The chemical problem at this site, on an alphaproteobacterial PAS domain-containing protein, was to satisfy an exposed strand edge while covering a neighbouring surface of mixed hydrophobic and charged groups. Backbone hydrogen bonds need precise alignment, and burying a charge without a partner is costly.

Target sequence: MAYWDDLRGDREYPPPGEVDPNVIGDDWPNCAMLEIADPLADSRFHHVGAELLHGKQVPDEFRLRDCPQDTLLHYLTDYLSRTLDKGVPMSLGGEGKVVSGDLLYRSILLPLSSDGTQIDYVLGAANGRLVTGDDS

Starting 73-residue minibinder: QKRIFFEYPIKDVESLIQALQLFKKEFGDDDDGKFTTIIIILFSLWLRARGGKRSRRRLRRLLEELEEERRRR

Here is the predicted structure of the unmutated complex.
């Protein structure tokens, strides 16, 4: 009965509908959900946690091309194409500039699929801390 | 500019554990396990879709250990 445990081809990726903000809880402000489009820059954000934006305002129709460069959201999504190419969850750690200074960050991108095979959403999460607390 | 310290694909529970160790090595205890919890939750969603009883049991055990560490604070 190994094949019933191994359910080949039913789902390679979780559906975006199984992402439940209540299960994620206090970490939801560190998450982002992106609907993948072609070209990738037209991908649309369905959720962007406030911790990823550092107080910046974003448009109502928020697309990847609109992502502010000096944000944790930018560093989270900068590796999006690699995640899509590899087709597995990807983790990343790094350091980059934000409005407040240099941010030491860590992140994960998780591919999702509405039909079980083609990746059409990505759920991401990131957090970071400033390397220096005083920046003008 | 941007500096990347590591890039690590997470394919199973073993690679998840290694990724968590890399995060701890490079970023220390500043998060007190908050980001570890995020990663375990997200990977549990992914693992549920792909099956694997052994992996889910091991992941549940890891989450329980993390919750125990938080209570000891």
């Amino acid at each position: 009965m190994a094949y019933w445990d191994d359910l080949r081809g039913d789902r390679e990726y979780p559906p975006p509908g199984e992402v439940d903000p209540n299960v994620i809880g206090d970490d939801w402000p560190n998450c982002a959900m992106l609907e993948i489009a072609d070209p990738l820059a037209d991908s649309r954000f369905h959720h962007v946690g406030a911790e990823l934006l550092h107080g910046k305002q974003v448009p109502d129709e928020f697309r990847l091309r609109d992502c502010p460069q000096d944000t944790l959201l930018h560093y989270l999504t900068d590796y999006l194409s690699r995640t899509l190419d590899k087709g597995v969850p990807m983790s990343l750690g790094g350091e980059g500039k934000v409005v407040s200074g240099d941010l030491l960050y860590r992140s994960i991108l998780l591919p999702l699929s509405s039909d079980g095979t083609q990746i059409d959403y990505v759920l991401g999460a990131a957090n970071g801390r400033l390397v220096t607390g005083d920046d003008s | 500019q941007k500096r990347i310290f590591f890039e690590y694909p997470i394919k199973d529970v073993e690679s998840l554990i290694q990724a968590l160790q890399l995060f701890k090595k490079e970023f220390g205890d500043d998060d007190d396990g908050k980001f570890t919890t995020i990663i375990i939750i997200l990977f549990s969603l992914w693992l549920r879709a792909r099956g694997g009883k052994r992996s889910r049991r091991r992941l549940r055990r890891l989450l329980e250990e993390l919750e125990e560490e938080r209570r000891r604070r």

The binder paired its first strand with target residues P89 to E95 and laid two helices on the adjoining surface. All structures and binding outcomes here were computed, and none was measured.

## Variant 1: I38->L

The I38->L substitution was predicted to enhance affinity for the target. In the binder's second helix, isoleucine had touched target D27. Leucine kept that contact and reached target A125, while binder L42 picked up target I24. Moving the branch away from the backbone probably improved the fit. This became the current lead.

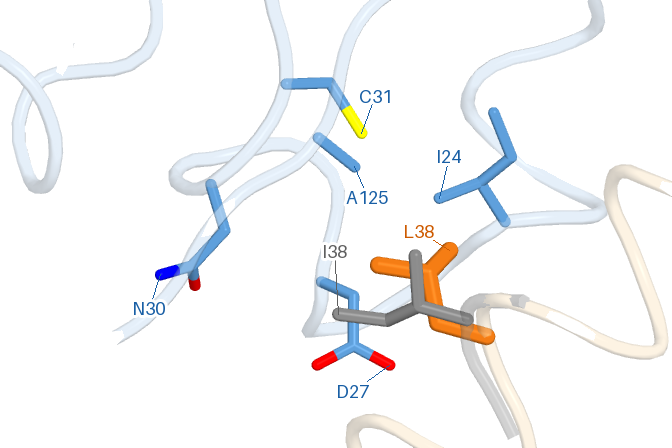
I38->L near target I24, D27 and A125, with the old side chain gray, the new one orange and target residues blue. Dashes in these pictures mark polar contacts in a single prediction; some don't hold up in repeat predictions, and the text doesn't count them.

## Variant 2: D31->E

Introducing D31->E left predicted affinity about the same. This loop aspartate only grazed target R106 in the current lead, and the longer glutamate found no steady partner, so there was apparently little to lose. It was not kept.

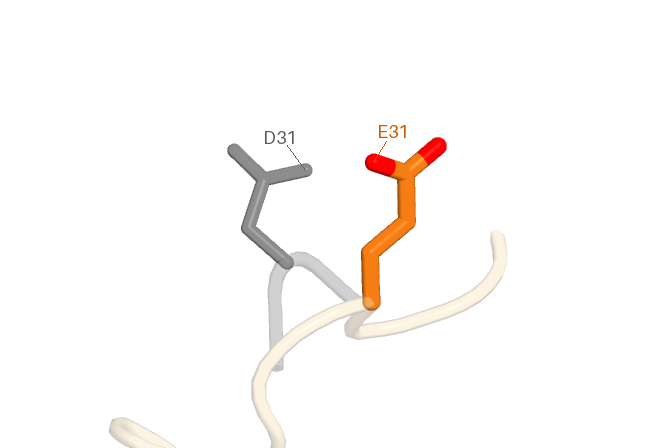
D31->E, with no target residue close enough to be drawn.

## Variant 3: K2->S + F5->P

So here's the deal with K2->S + F5->P: it was predicted to bind worse. Serine gave up lysine's contact with target Y75 and salt bridge to D78. Proline, which has no amide hydrogen, lost the backbone bond to target G93 and phenylalanine's contacts with E95 and L104. Disrupted strand pairing was a plausible cause, though the substitutions were not separated. Both were dropped.

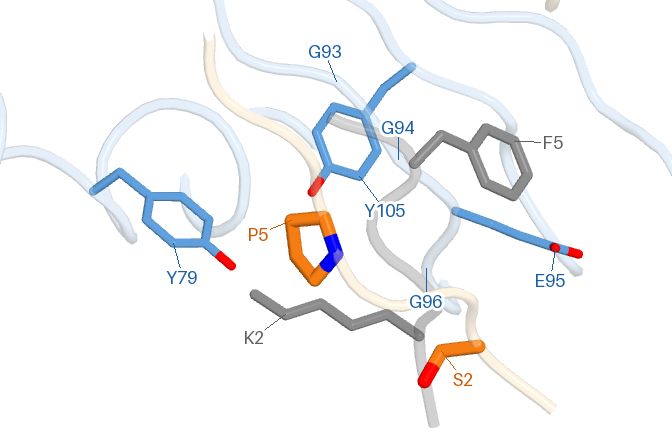
K2->S + F5->P near target G93, G94 and E95, with the old binder laid onto the new pose.

## Variant 4: K2->L

In the presence of K2->L, modelled binding appeared unaffected. Leucine, near the start of the strand, kept target Y75 and traded the D78 salt bridge for contact with Y105. The bridge therefore seemed replaceable, but the current lead stayed.

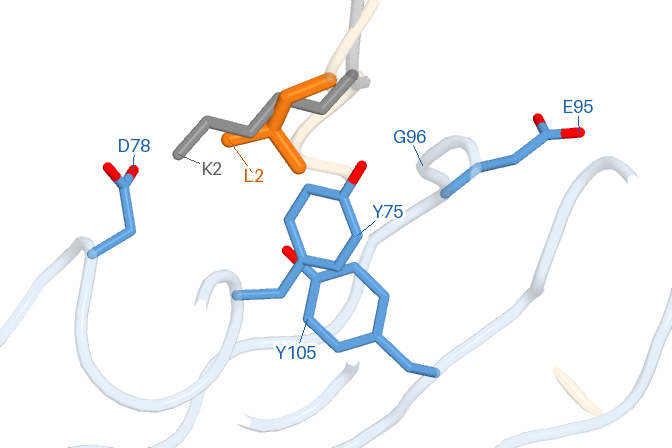
K2->L near target Y75, D78 and Y105.

## Variant 5: E7->Y + A19->N

The E7->Y + A19->N variant was affinity-neutral in the prediction. On the strand, tyrosine lost the salt bridge to target R82 but still touched R82, M90 and L92, and added Y79. In the first helix, asparagine hydrogen-bonded to target S91, which alanine had only brushed, while binder Y8 and F23 each lost an S91 interaction. Gains and losses may have cancelled, and neither substitution was kept.

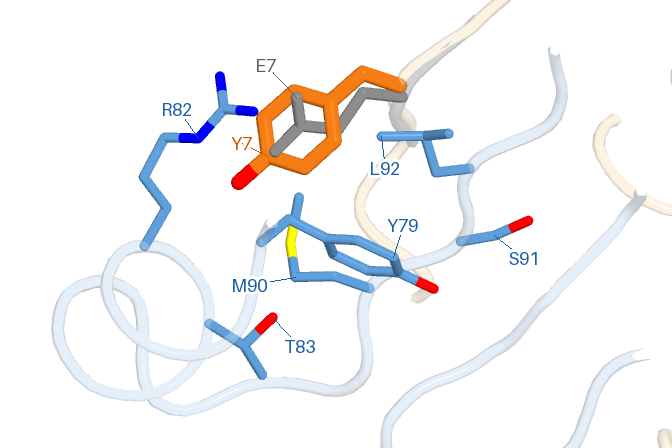
E7->Y near target Y79, R82, M90 and L92.

## Variant 6: I41->P

Introducing I41->P lowered predicted affinity. Isoleucine had hardly touched target V23 and proline made no steady contact, so direct packing explained little. Proline more likely distorted the second helix, consistent with binder F35 losing target A126. It was discarded.

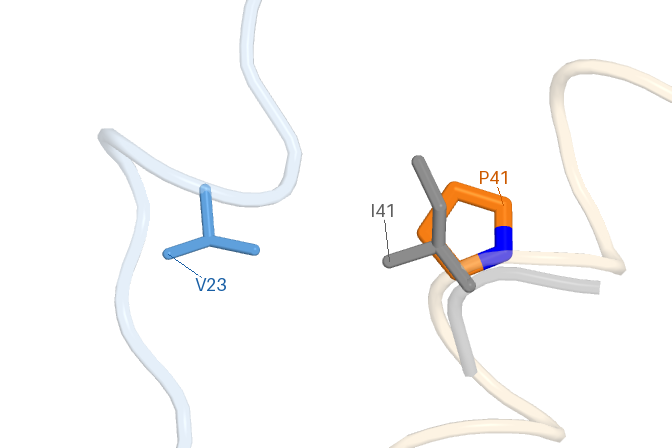
I41->P near target V23.

## Variant 7: I4->H + F35->D

Here's the deal with I4->H + F35->D: predicted binding was far worse. The strand's I4 had rested on target L92, and the second helix's F35 on target R106, S107, A126 and N127. With both made polar, the binder could not be placed reliably, so there were no new contacts to interpret. Either substitution could have been responsible, and both were dropped.

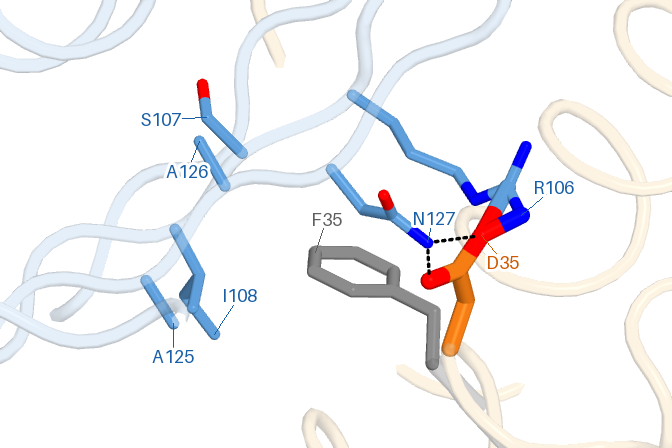
F35->D near target R106, S107, A126 and N127.

## Variant 8: F6->M

With F6->M present, computed binding looked unchanged. Methionine lost the ring's packing against target S91, L92 and G93 but preserved the backbone bond to G93. This strand position seemed to need its backbone more than its ring. The current lead stayed.

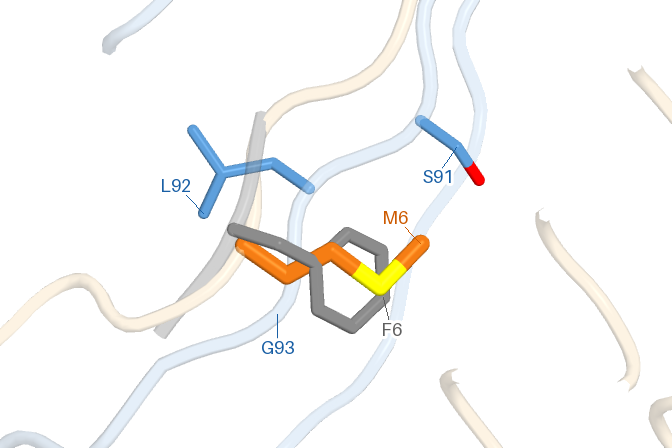
F6->M beside target S91, L92 and G93.

## Variant 9: L38->M

For the complex, L38->M was predicted to be affinity-neutral. Methionine kept leucine's contacts with target D27 and A125 and added A126. Both side chains are hydrophobic and unbranched next to the backbone, which may explain their similar showing. Leucine was retained.

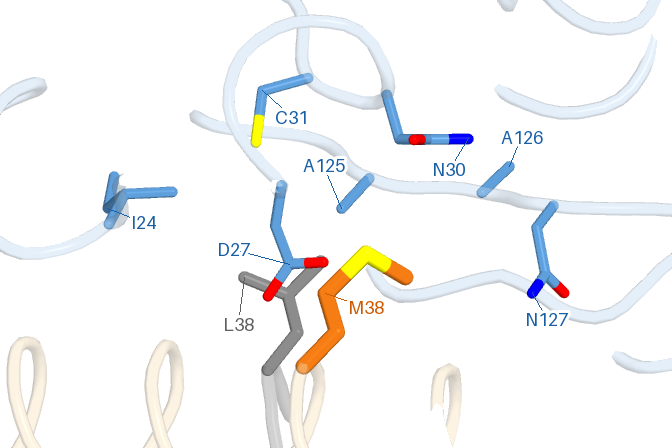
L38->M near target D27, A125 and A126.

## Variant 10: F35->Q

Introducing F35->Q sharply lowered predicted affinity. The ring had covered target R106, S107, A126 and N127, and with glutamine no trustworthy arrangement of the complex emerged. This isolated position 35, suggesting that even an uncharged polar group could not replace its broad hydrophobic face. Phenylalanine stayed.

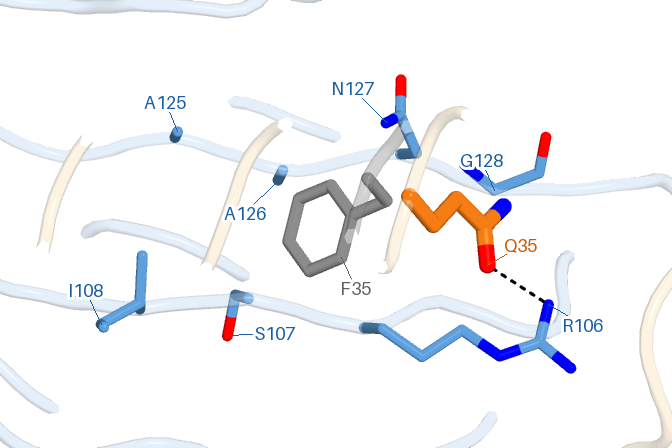
F35->Q near target R106, S107, A126 and N127.

## Variant 11: W46->Y

So here's the deal with W46->Y: it was predicted to bind better. Tyrosine, in the second helix, kept target P89 and L110 and exchanged P14 for Y13. Binder D31 also gained target R106, and L38 gained I24. The smaller ring may have let the helix settle, but Y13 contact alone was no explanation, since tryptophan had also made it in neutral variants. This became the current lead.

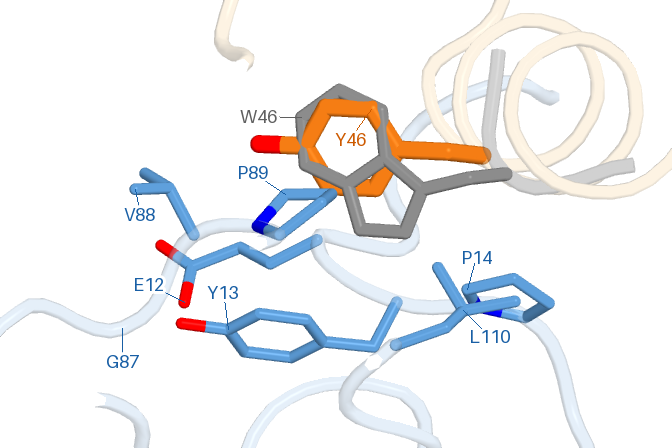
W46->Y among target Y13, P14, P89 and L110.

## Variant 12: E26->A + F27->L

In the presence of E26->A + F27->L, modelled binding appeared enhanced. In the first helix, alanine gave up glutamate's faint contact with target L104. Leucine lost target Y105 but kept L104, R106 and the backbone bond to R129. Binder F23 gained target L92 and G93, so trimming its neighbours may have let it sit closer. Neither substitution could be credited alone, and both entered the current lead.

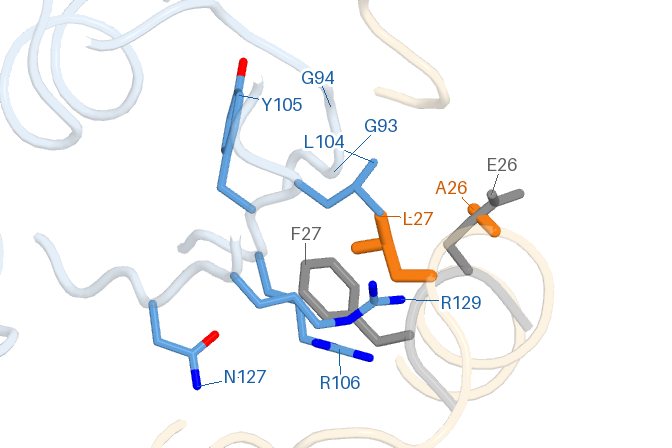
E26->A + F27->L near target L104, Y105, R106 and R129.

## Variant 13: F5->D + R50->N

The F5->D + R50->N variant was strongly affinity-reducing in the prediction. Aspartate kept the backbone bond to target G93, but of the ring's packing against G93, G94, E95 and L104, only G94 remained. In the second helix, asparagine preserved arginine's packing and hydrogen bond with target E12. The contacts cast more suspicion on position 5, and neither substitution was kept.

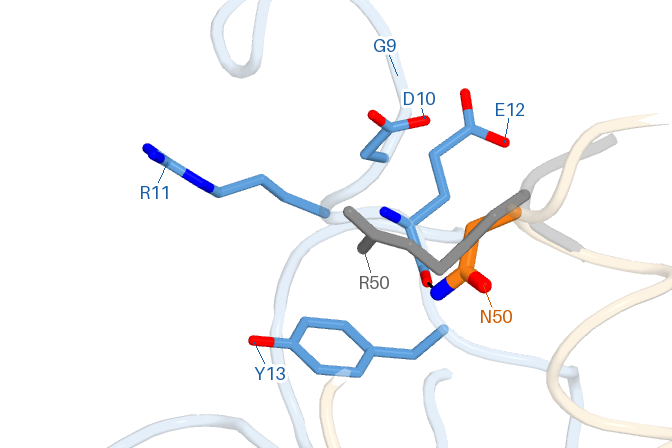
R50->N near target R11, E12 and Y13.

## Variant 14: R3->K

Introducing R3->K kept predicted affinity about level. Lysine lost arginine's packing and salt bridge with target E95 but held the backbone bond, which was probably the more useful interaction at this strand position. Arginine stayed.

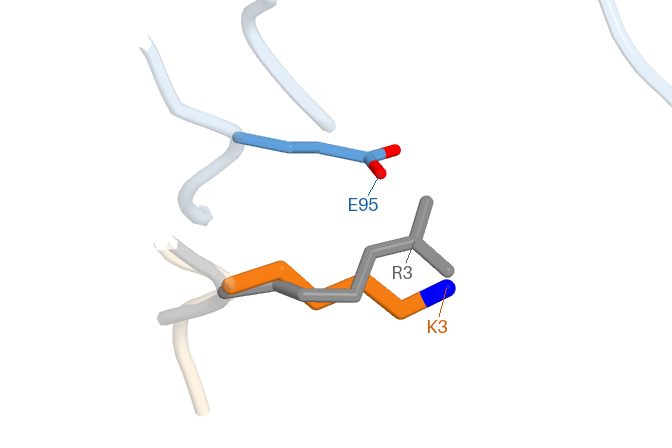
R3->K beside target E95.

## Variant 15: F5->D

Here's the deal with F5->D alone: it was predicted to bind far worse, even without R50->N. The backbone bond to target G93 again survived, but packing shrank to G94, and binder F23 lost target L92 and G93. Glycines leave a flat surface that a ring can cover, whereas aspartate probably left it exposed and brought negative charge near target E95. It was discarded.

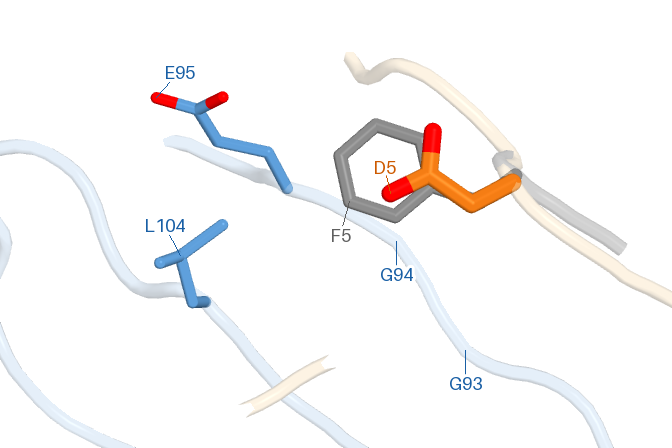
F5->D near target G93, G94, E95 and L104.

## Variant 16: I10->L + F23->V

With I10->L + F23->V, computed binding appeared greatly diminished. Just past the strand, leucine touched target P89 but lost isoleucine's backbone bond to it and its contact with S91. Valine held none of F23's contacts with target S91, L92, G93 and R106. The binder shifted, with I4 now pairing with target G93, which suggested a slipped strand. Blame could not be divided, and both were dropped.

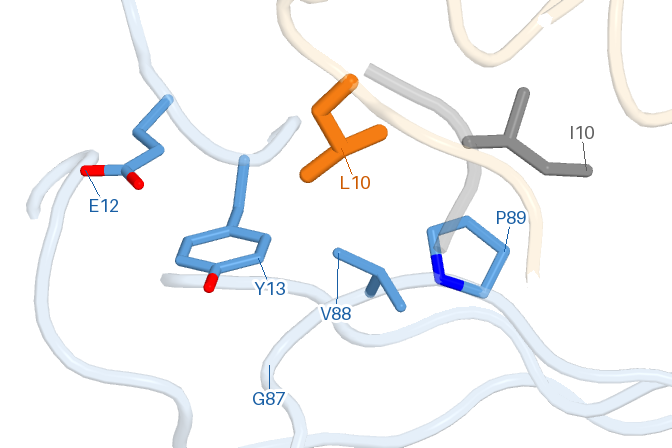
I10->L near target V88 and P89, with the old binder laid onto the new pose.

## Variant 17: I4->N + L27->A

The I4->N + L27->A variant was predicted to reduce affinity greatly. Asparagine still touched target L92, but offered a polar amide to a hydrophobic partner. Alanine kept target R106 and the backbone bond to R129 while losing L104. Either loss of hydrophobic surface could have mattered, and the current lead stayed.

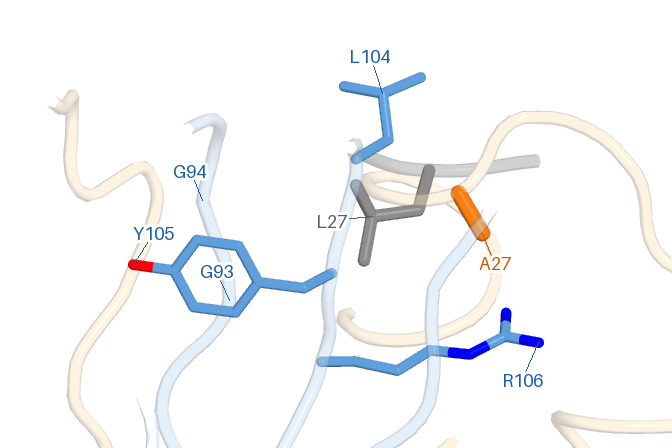
L27->A near target L104, Y105 and R106.

## Variant 18: K11->A + L38->A

Introducing K11->A + L38->A lowered predicted affinity drastically. The loop lysine had touched target V88, and leucine had reached target D27 and A125. The model could not settle on a placement for the variant. A gap at position 38 would fit the earlier results there, but K11->A was never tested separately. Neither was kept.

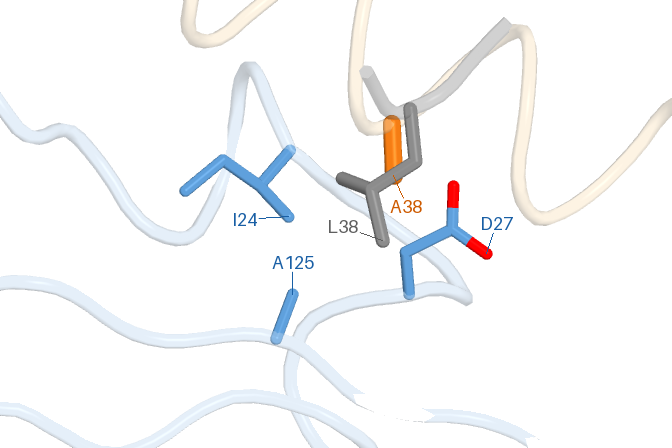
L38->A near target I24, D27 and A125.

## What the target wanted

The best design was variant 12, carrying E26->A + F27->L + I38->L + W46->Y. It had a confidently modelled interface and was predicted to bind far better than the start.

Final sequence: QKRIFFEYPIKDVESLIQALQLFKKALGDDDDGKFTTLIIILFSLYLRARGGKRSRRRLRRLLEELEEERRRR

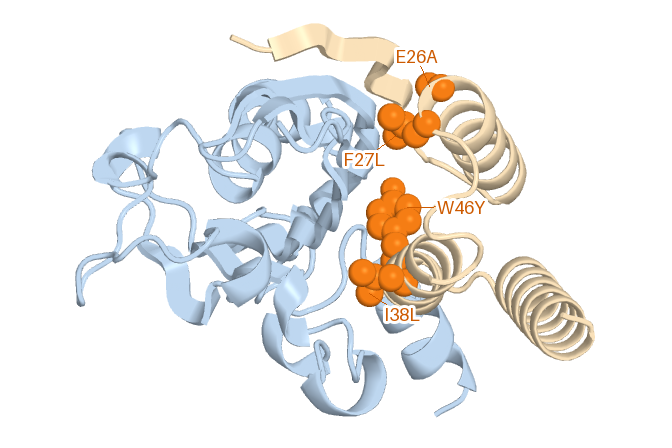
The final complex, with the target pale blue, the binder pale orange and side chains that differ from the start as orange spheres.

The predictions favored a binder strand paired along target P89 to E95, with phenylalanine at binder position 5 over target G93, G94 and L104, and another at 35 against target R106, S107 and A125 to N127. They also favored leucine or methionine at binder position 38 beside target A125, and tyrosine over tryptophan at 46 against target P89 and L110. Paired substitutions pointed less firmly to hydrophobic bulk at binder position 4, an aromatic at 23, and leucine at 27 alongside alanine at 26.

Binder positions 2, 3, 6, 7, 19 and 31 tolerated the replacements tried, and individual salt bridges seemed expendable. The predictions argued against polar replacements for binder F5 or F35, proline within the paired strand or second helix, and, more tentatively, shrinking binder positions 23, 27 or 38 to very small side chains.